A phenylalanine in a helix near the C-terminus of ribonuclease H was the most distinctive residue of the site, an aromatic ring with charged neighbours on one side and a β-sheet on the other. The binder was a nanobody (VHH), numbered sequentially along its chain. All structures and outcomes here were computed, and none was confirmed by experiment.

Target sequence: MKPHQLFTDGGARGNPGPAGAGAILRAPDGTELEAISAYLGEMTNNQAEYRALLLGLQAAIDNDVRELEVCMDSELIVKQMKGEYKVKNPGMKELYQEAKVLVAKFDVINFTHIRREFNSDADLLVNQAIDAHI

Starting nanobody: QVQLQESGGGLVQAGGSLRLSCAASGRISSNLIFGWFRQAPGKEREFVAAVFWNSGYTYNADSVKGRFTISRDNAKNTVSLQMNSLKPEDTAVYYCAAQPLNTGESGDLDYWGQGTQVTVSS

This is the structural model for those sequences.
Amino acid sequence: MKPHQLFTDGGARGNPGPAGAGAILRAPDGTELEAISAYLGEMTNNQAEYRALLLGLQAAIDNDVRELEVCMDSELIVKQMKGEYKVKNPGMKELYQEAKVLVAKFDVINFTHIRREFNSDADLLVNQAIDAHI
Amino acid sequence: QVQLQESGGGLVQAGGSLRLSCAASGRISSNLIFGWFRQAPGKEREFVAAVFWNSGYTYNADSVKGRFTISRDNAKNTVSLQMNSLKPEDTAVYYCAAQPLNTGESGDLDYWGQGTQVTVSS
């Protein structure tokens, strides 16, 4: 059985600044199951990326997904979630720990870094969320 | 390392179909994502569709959902884009691109083809 795919992106206008989250959950055949566009308030880019990941992981759990591939354009967060980089910042460490709790609910989960160009639909959702609020 | 060459572009009437092909050569690792992108005159380049080489997973931009299908042929090292129900707004130069995955290196370069023109007449 092929896993579902989750594409997430988060960003802020300023660092910190007004931030948004984008997440797209796709079935194994590429069908979009859920798309999230959410305004996050003021935070850093990396905090926004983690918030987007949390929203996407929860959406996958809510859809009874057991096997998931997560694609993000933040290489830092992908490496942190893979255990290749330490998370020392207290604010990011809290978000990282929340993400690890959600990750534990999946039978199989992998994190893959993709370039921003390949993550354009999630990026659009981020910008739509910010633009709609400000 | 990886060379990409598109083919299959041309002129087609609205409602018609076209199949683009991207031949990949050079040092092709199995851990790549391939994509089709397009750029109309005066517009920014936009994502069209992608396929993960290893798993065969695909996904499309919303603008072409249900009309375009990306596929891969492992034996021929090709990626194709089947384009159905074409509209004048699909007129653009179409580019094949690839990104290495699991390199761990910052600054890894994307690979891009030279592009093939698709023109959809009304």

In the starting model, that phenylalanine, the target's Phe118, lay against the nanobody's Ile33, Phe37 and Ala50. CDR2 reached toward the target's N-terminal strand, while CDR3 ran along target residues Thr112 to Arg115. Each candidate carried one nanobody mutation and was compared with the parent sequence, meaning the best design up to that point.

## Candidate 1: Tyr59→Trp

Tyr59→Trp in CDR2 was a predicted loss. The tyrosine had rested against the target's Phe7 and Arg26 and hydrogen-bonded to the backbone of Phe118. Tryptophan gave no reliable binding pose, perhaps because its larger ring lacks the hydroxyl that could make that bond.

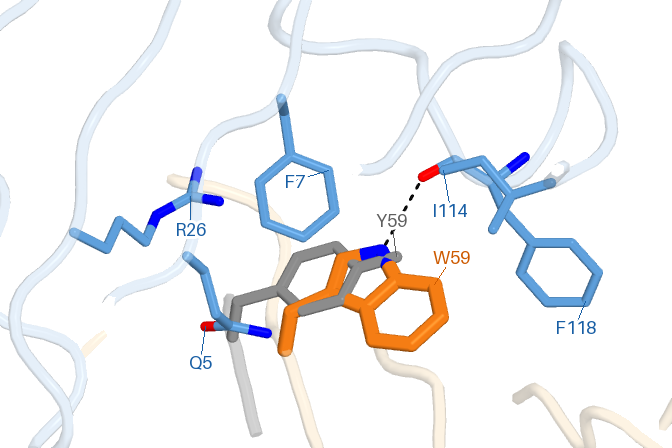
Tyr59→Trp near target Phe7, Arg26 and Phe118, with the old side chain gray, the new one orange and target residues blue. The close-ups each come from a single predicted structure, whose polar contacts are dashed; the description keeps to bonds found in a majority of the models.

## Candidate 2: Gln99→Phe

Gln99→Phe in CDR3 was expected to hurt badly. Glutamine had hydrogen-bonded to the target backbone at His113 and Arg115 while lying against Ile114 and Arg115. A phenyl ring cannot supply those bonds, which may explain why the complex could not be modelled with confidence.

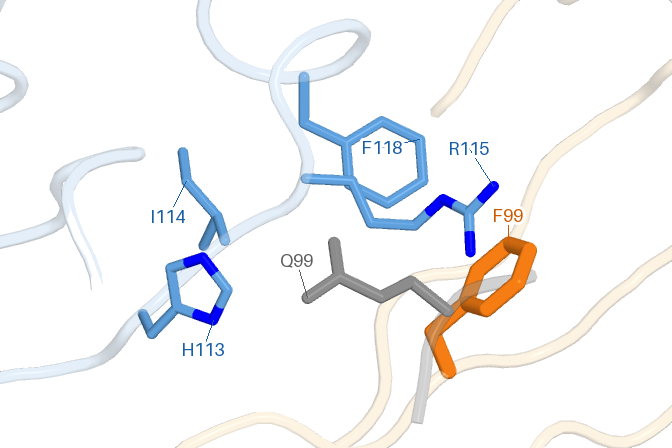
Gln99→Phe beside target His113, Ile114, Arg115 and Phe118.

## Candidate 3: Asp110→Tyr

With Asp110→Tyr in CDR3, the candidate was far inferior by the score. Aspartate had formed a salt bridge with the target's Arg115, despite sitting near the like-charged Glu117. Tyrosine left the pose uncertain, suggesting that the bridge was worth more than the repulsion cost.

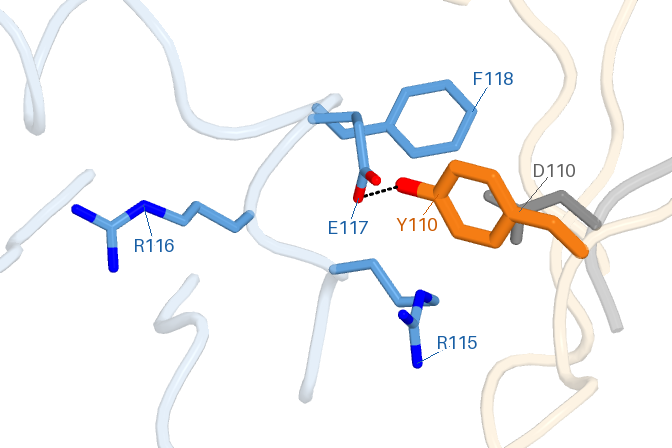
Asp110→Tyr with target Arg115, Arg116, Glu117 and Phe118.

## Candidate 4: Ile33→Leu

Ile33→Leu in CDR1 was a predicted gain. Isoleucine had touched only the target's Phe118, whereas leucine reached Ile114 as well. Moving the branch one carbon farther from the backbone apparently suited this hydrophobic pair. The candidate became the parent sequence.

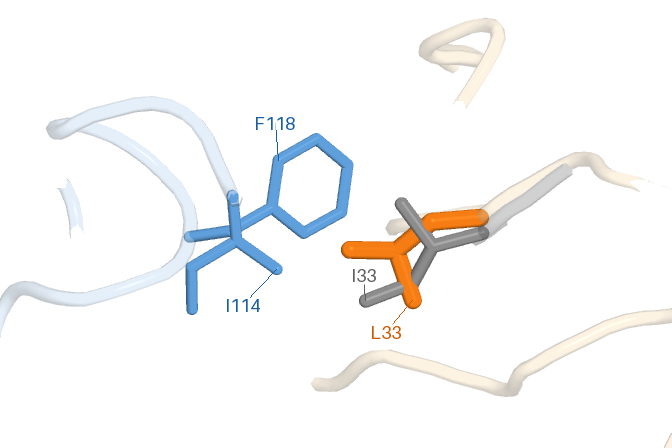
Ile33→Leu next to target Ile114 and Phe118.

## Candidate 5: Phe52→Leu

Phe52→Leu in CDR2 brought a large predicted loss. The ring had only grazed the target's Gln5, Cys71 and Ile114, yet leucine yielded no dependable pose. Such light contacts did not explain the result, though the ring may have supported the loop's shape.

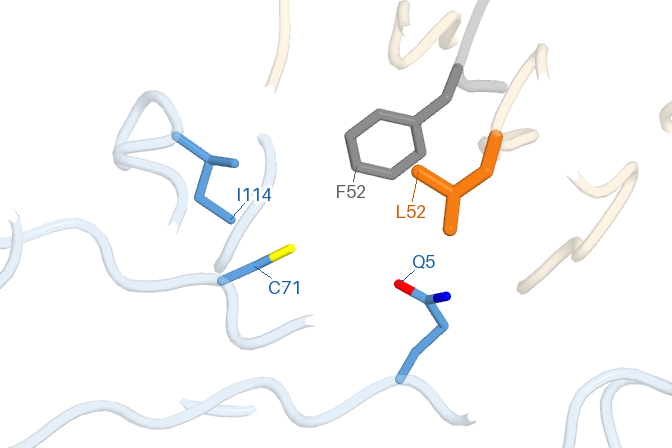
Phe52→Leu facing target Gln5, Cys71 and Ile114.

## Candidate 6: Gln99→Val

The Gln99→Val candidate was expected to be a much weaker binder. In the parent sequence, glutamine bonded to the target backbone at His113 and Arg115 and now also touched Phe118. Valine, like phenylalanine, could not be placed confidently. With both a small and a large nonpolar replacement faring poorly, the amide seemed to be what mattered.

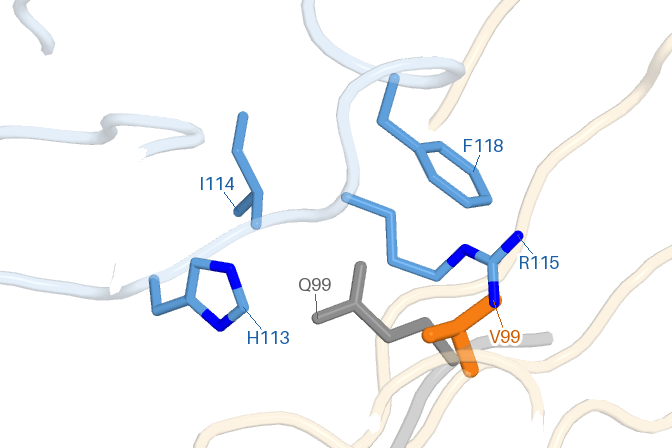
Gln99→Val alongside target His113, Ile114, Arg115 and Phe118.

## Candidate 7: Gly56→Phe

Gly56→Phe in CDR2 was far inferior by the score. Glycine had merely brushed the target's Lys2, and no trustworthy pose emerged with phenylalanine. The loop may have needed a backbone conformation that glycine adopts easily, or lacked room for a ring.

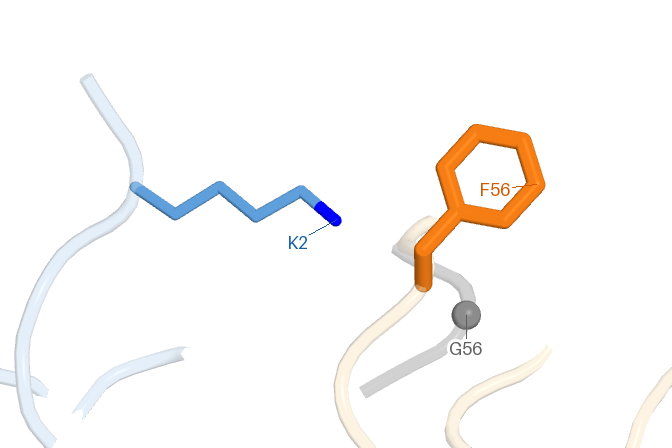
Gly56→Phe near target Lys2.

## Candidate 8: Asp108→Gln

Asp108→Gln in CDR3 was expected to help. Aspartate had made a backbone hydrogen bond to the target's Arg115 but placed its negative charge near Glu117. Glutamine held no consistent target contact in this model, so relief of that repulsion was the likely benefit. The mutation joined Leu33 in the parent sequence.

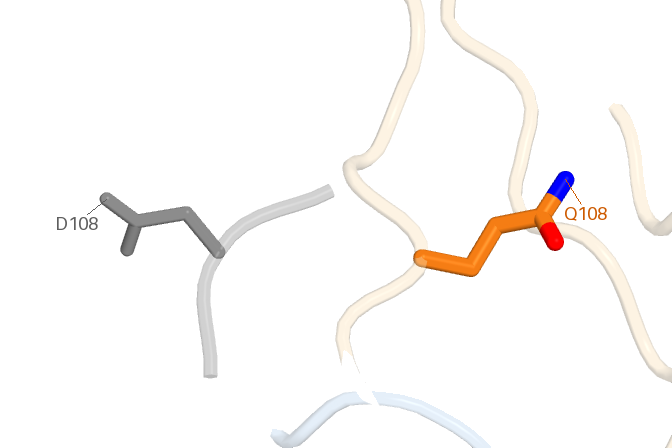
Asp108→Gln, with the old binder laid onto the new pose and no target residue close enough to draw.

## Candidate 9: Tyr59→Ile

A large predicted loss followed Tyr59→Ile. Isoleucine offered neither the flat ring that had met the target's Phe7 and Arg26 nor a hydroxyl for the Phe118 backbone, and the pose became unreliable. Hydrophobicity alone appeared insufficient here.

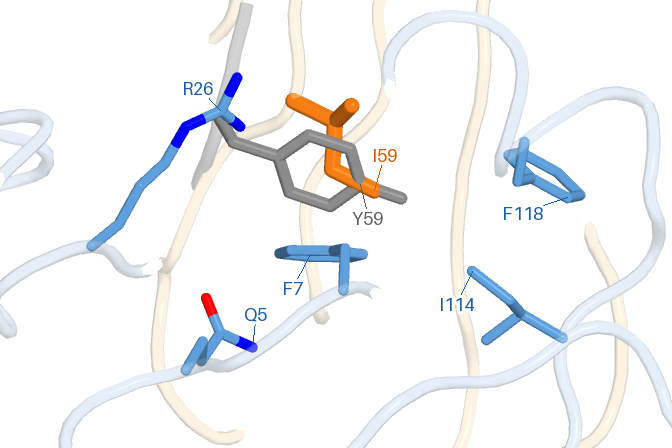
Tyr59→Ile among target Gln5, Phe7, Arg26, Ile114 and Phe118.

## Candidate 10: Leu101→Phe

Leu101→Phe in CDR3 was inferior by the score. Both side chains lay against the target's Thr112, and the nanobody's Asn102 gained a contact there too. However, Gln99 lost its bond to the target's His113 backbone, and Asp110 no longer packed against Arg115. The ring probably shifted the loop, at a cost not offset by the nanobody's Asp62 moving away from the target's like-charged Asp121.

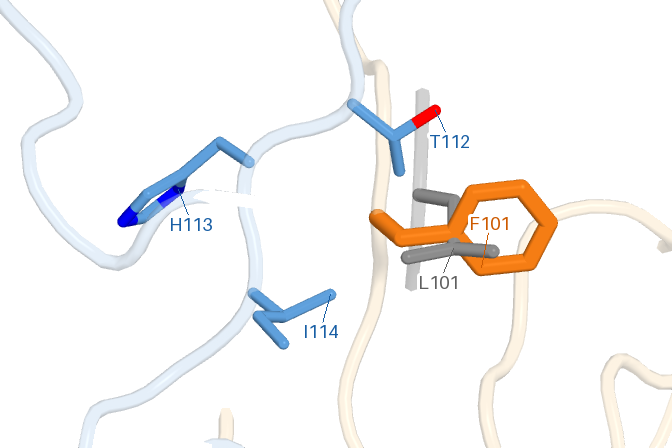
Leu101→Phe beside target Thr112, His113 and Ile114.

## Candidate 11: Tyr59→Asp

Tyr59→Asp was expected to weaken binding greatly. Aspartate produced no credible pose, and was probably too short to replace tyrosine's contacts with the target's Phe7, Arg26 and Phe118. Together with tryptophan and isoleucine, it suggested that the position needed both a ring and a well-placed hydroxyl.

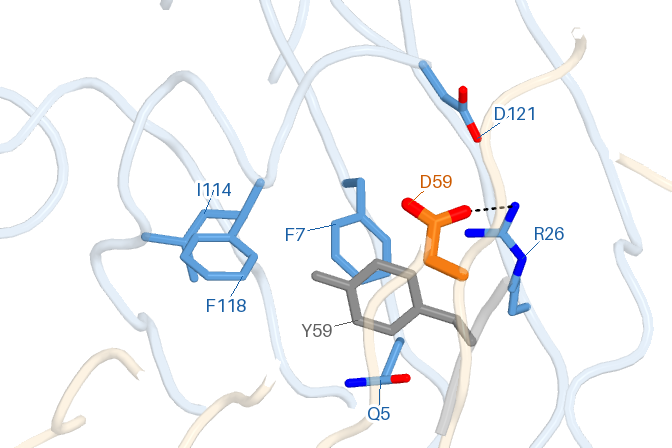
Tyr59→Asp with target Phe7, Arg26, Phe118 and Asp121.

## Candidate 12: Leu33→Ile

Leu33→Ile, which restored the starting residue, was a predicted loss. Contact with the target's Phe118 remained, but contact with Ile114 disappeared. The preference for leucine thus held with Gln108 present, again pointing to side-chain shape.

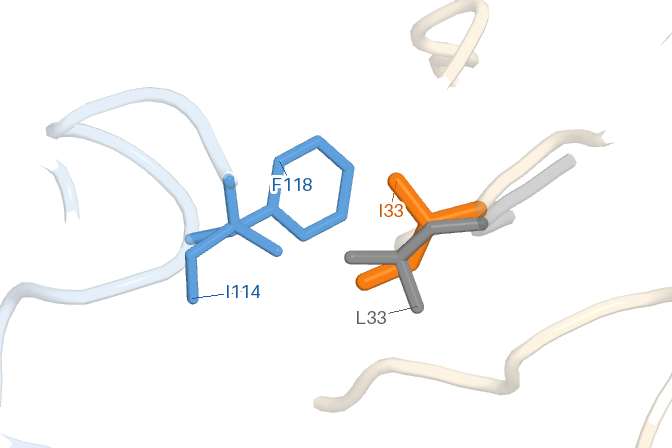
Leu33→Ile against target Ile114 and Phe118.

## Candidate 13: Ala97→Ile

Ala97→Ile, at the base of CDR3, made for a much weaker predicted binder. Alanine and isoleucine both made only marginal contact with the target's Phe118, so the interface offered no explanation. The extra bulk may have crowded the nanobody's own packing.

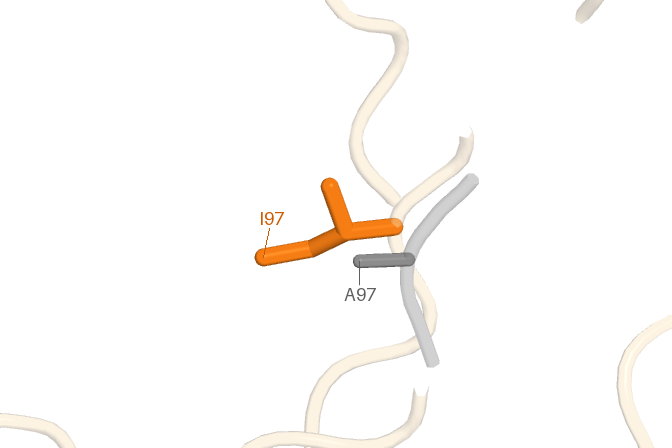
Ala97→Ile, with no target residue near enough to be drawn.

## Candidate 14: Gly56→Tyr

Gly56→Tyr was expected to hurt severely. Glycine's faint contact with the target's Lys2 gave way to an uncertain pose, as it had with phenylalanine. Both rings probably met the same limit of space or backbone geometry, though smaller residues went untested.

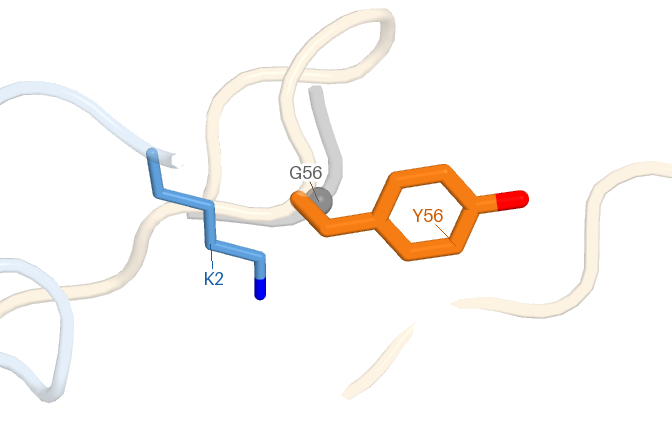
Gly56→Tyr close to target Lys2.

## Candidate 15: Tyr57→Lys

By the score, Tyr57→Lys in CDR2 was far inferior. In the parent sequence, tyrosine lay on the target's Gln5 and Pro28. Lysine kept Gln5, reached Lys2 and Pro3 and formed a salt bridge with Glu69, but left Pro28. The new ion pair apparently could not replace a ring against that proline.

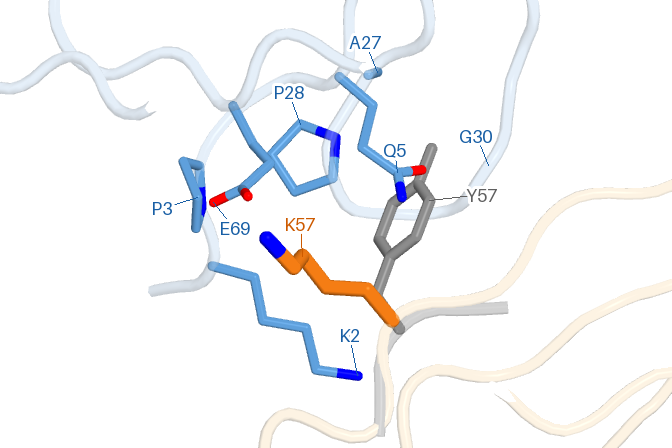
Tyr57→Lys amid target Lys2, Pro3, Gln5, Pro28 and Glu69.

## Candidate 16: Tyr57→Phe

The Tyr57→Phe candidate was expected to be a stronger binder. Phenylalanine retained tyrosine's contacts with the target's Gln5 and Pro28 and added Phe7, Arg26 and Gly30. Without the hydroxyl, the ring seemed to settle more fully onto this surface. The mutation was carried into the parent sequence.

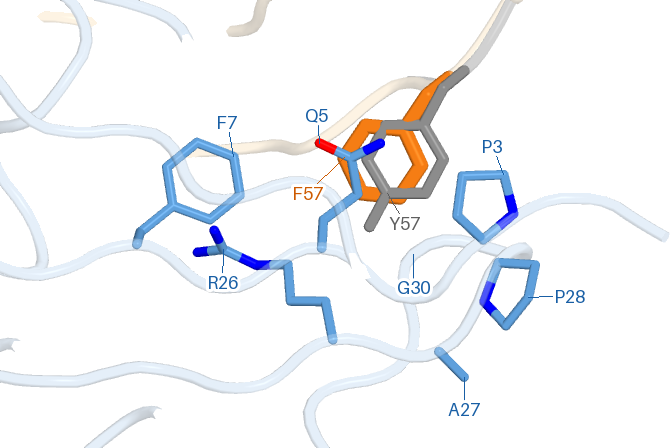
Tyr57→Phe with target Gln5, Phe7, Arg26, Pro28 and Gly30.

## Candidate 17: Ala50→Ile

Ala50→Ile in CDR2 caused a large predicted loss. Alanine's methyl group had sat directly against the target's Phe118, and isoleucine gave no convincing pose. The larger, branched side chain probably took up space that the target's ring needed.

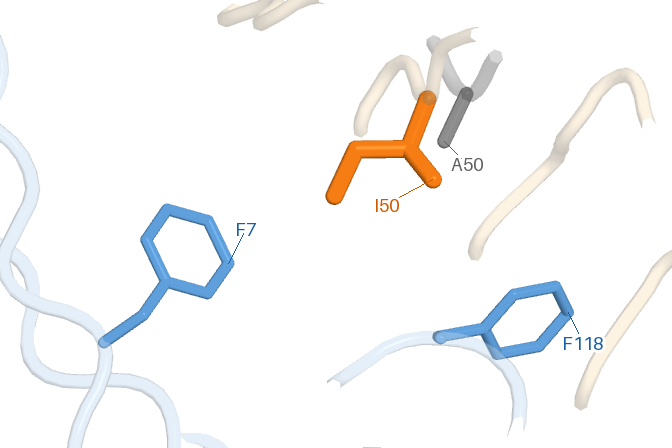
Ala50→Ile facing target Phe7 and Phe118.

## Candidate 18: Gly104→Glu

Gly104→Glu in CDR3 left predicted binding essentially unchanged. Glycine's backbone hydrogen bond to the target's Lys79 was lost, and glutamate sat near the like-charged Glu84. Neither change seemed to count for much, and the parent sequence kept its glycine.

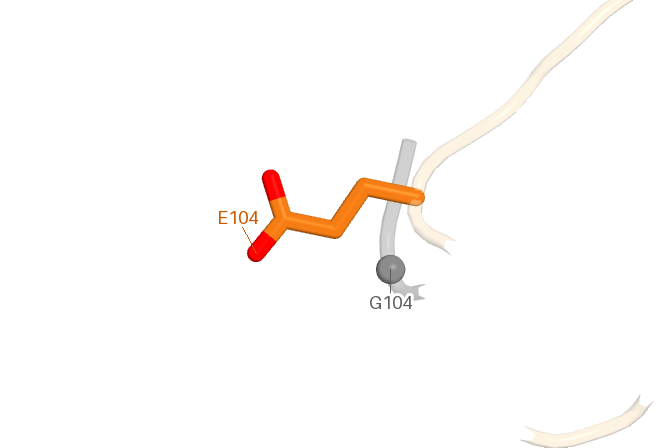
Gly104→Glu, with no target residue within drawing range.

## The resulting design

The best design was candidate 16, which combined Ile33→Leu, Asp108→Gln and Tyr57→Phe. It was far superior to the starting nanobody by the score, and its interface was modelled confidently. In this model, Gln108 did make a backbone hydrogen bond to the target's Arg115.

Final nanobody: QVQLQESGGGLVQAGGSLRLSCAASGRISSNLLFGWFRQAPGKEREFVAAVFWNSGFTYNADSVKGRFTISRDNAKNTVSLQMNSLKPEDTAVYYCAAQPLNTGESGQLDYWGQGTQVTVSS

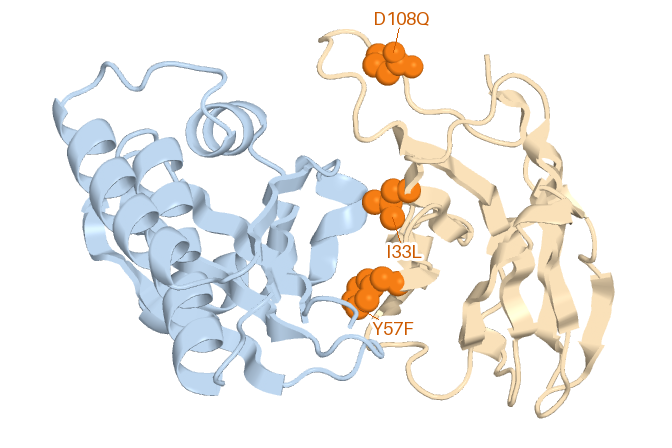
The whole final complex, with the target pale blue, the binder pale orange and side chains that differ from the start as orange spheres.

## What the target asked of a binder

The predictions favored a close hydrophobic fit around the target's Phe118, provided by the nanobody's Leu33, Phe37, Phe47 and a small Ala50, with Leu33 also reaching Ile114. Along the target's His113 to Arg115, they favored polar partners: Gln99 for the backbone and Asp110 for the arginine's charge. A neutral residue was preferred at nanobody position 108, near the target's Glu117.

In CDR2, the models preferred three aromatic residues: Phe52 by the target's Cys71, Phe57 across the surface around Pro28, and Tyr59 against Phe7 and Arg26, with a hydrogen bond to the Phe118 backbone.

The predictions argued against added bulk at nanobody positions 50, 56, 97 and 101, lysine at 57, and giving up the hydrogen bonds of Tyr59 and Gln99 or the salt bridge of Asp110.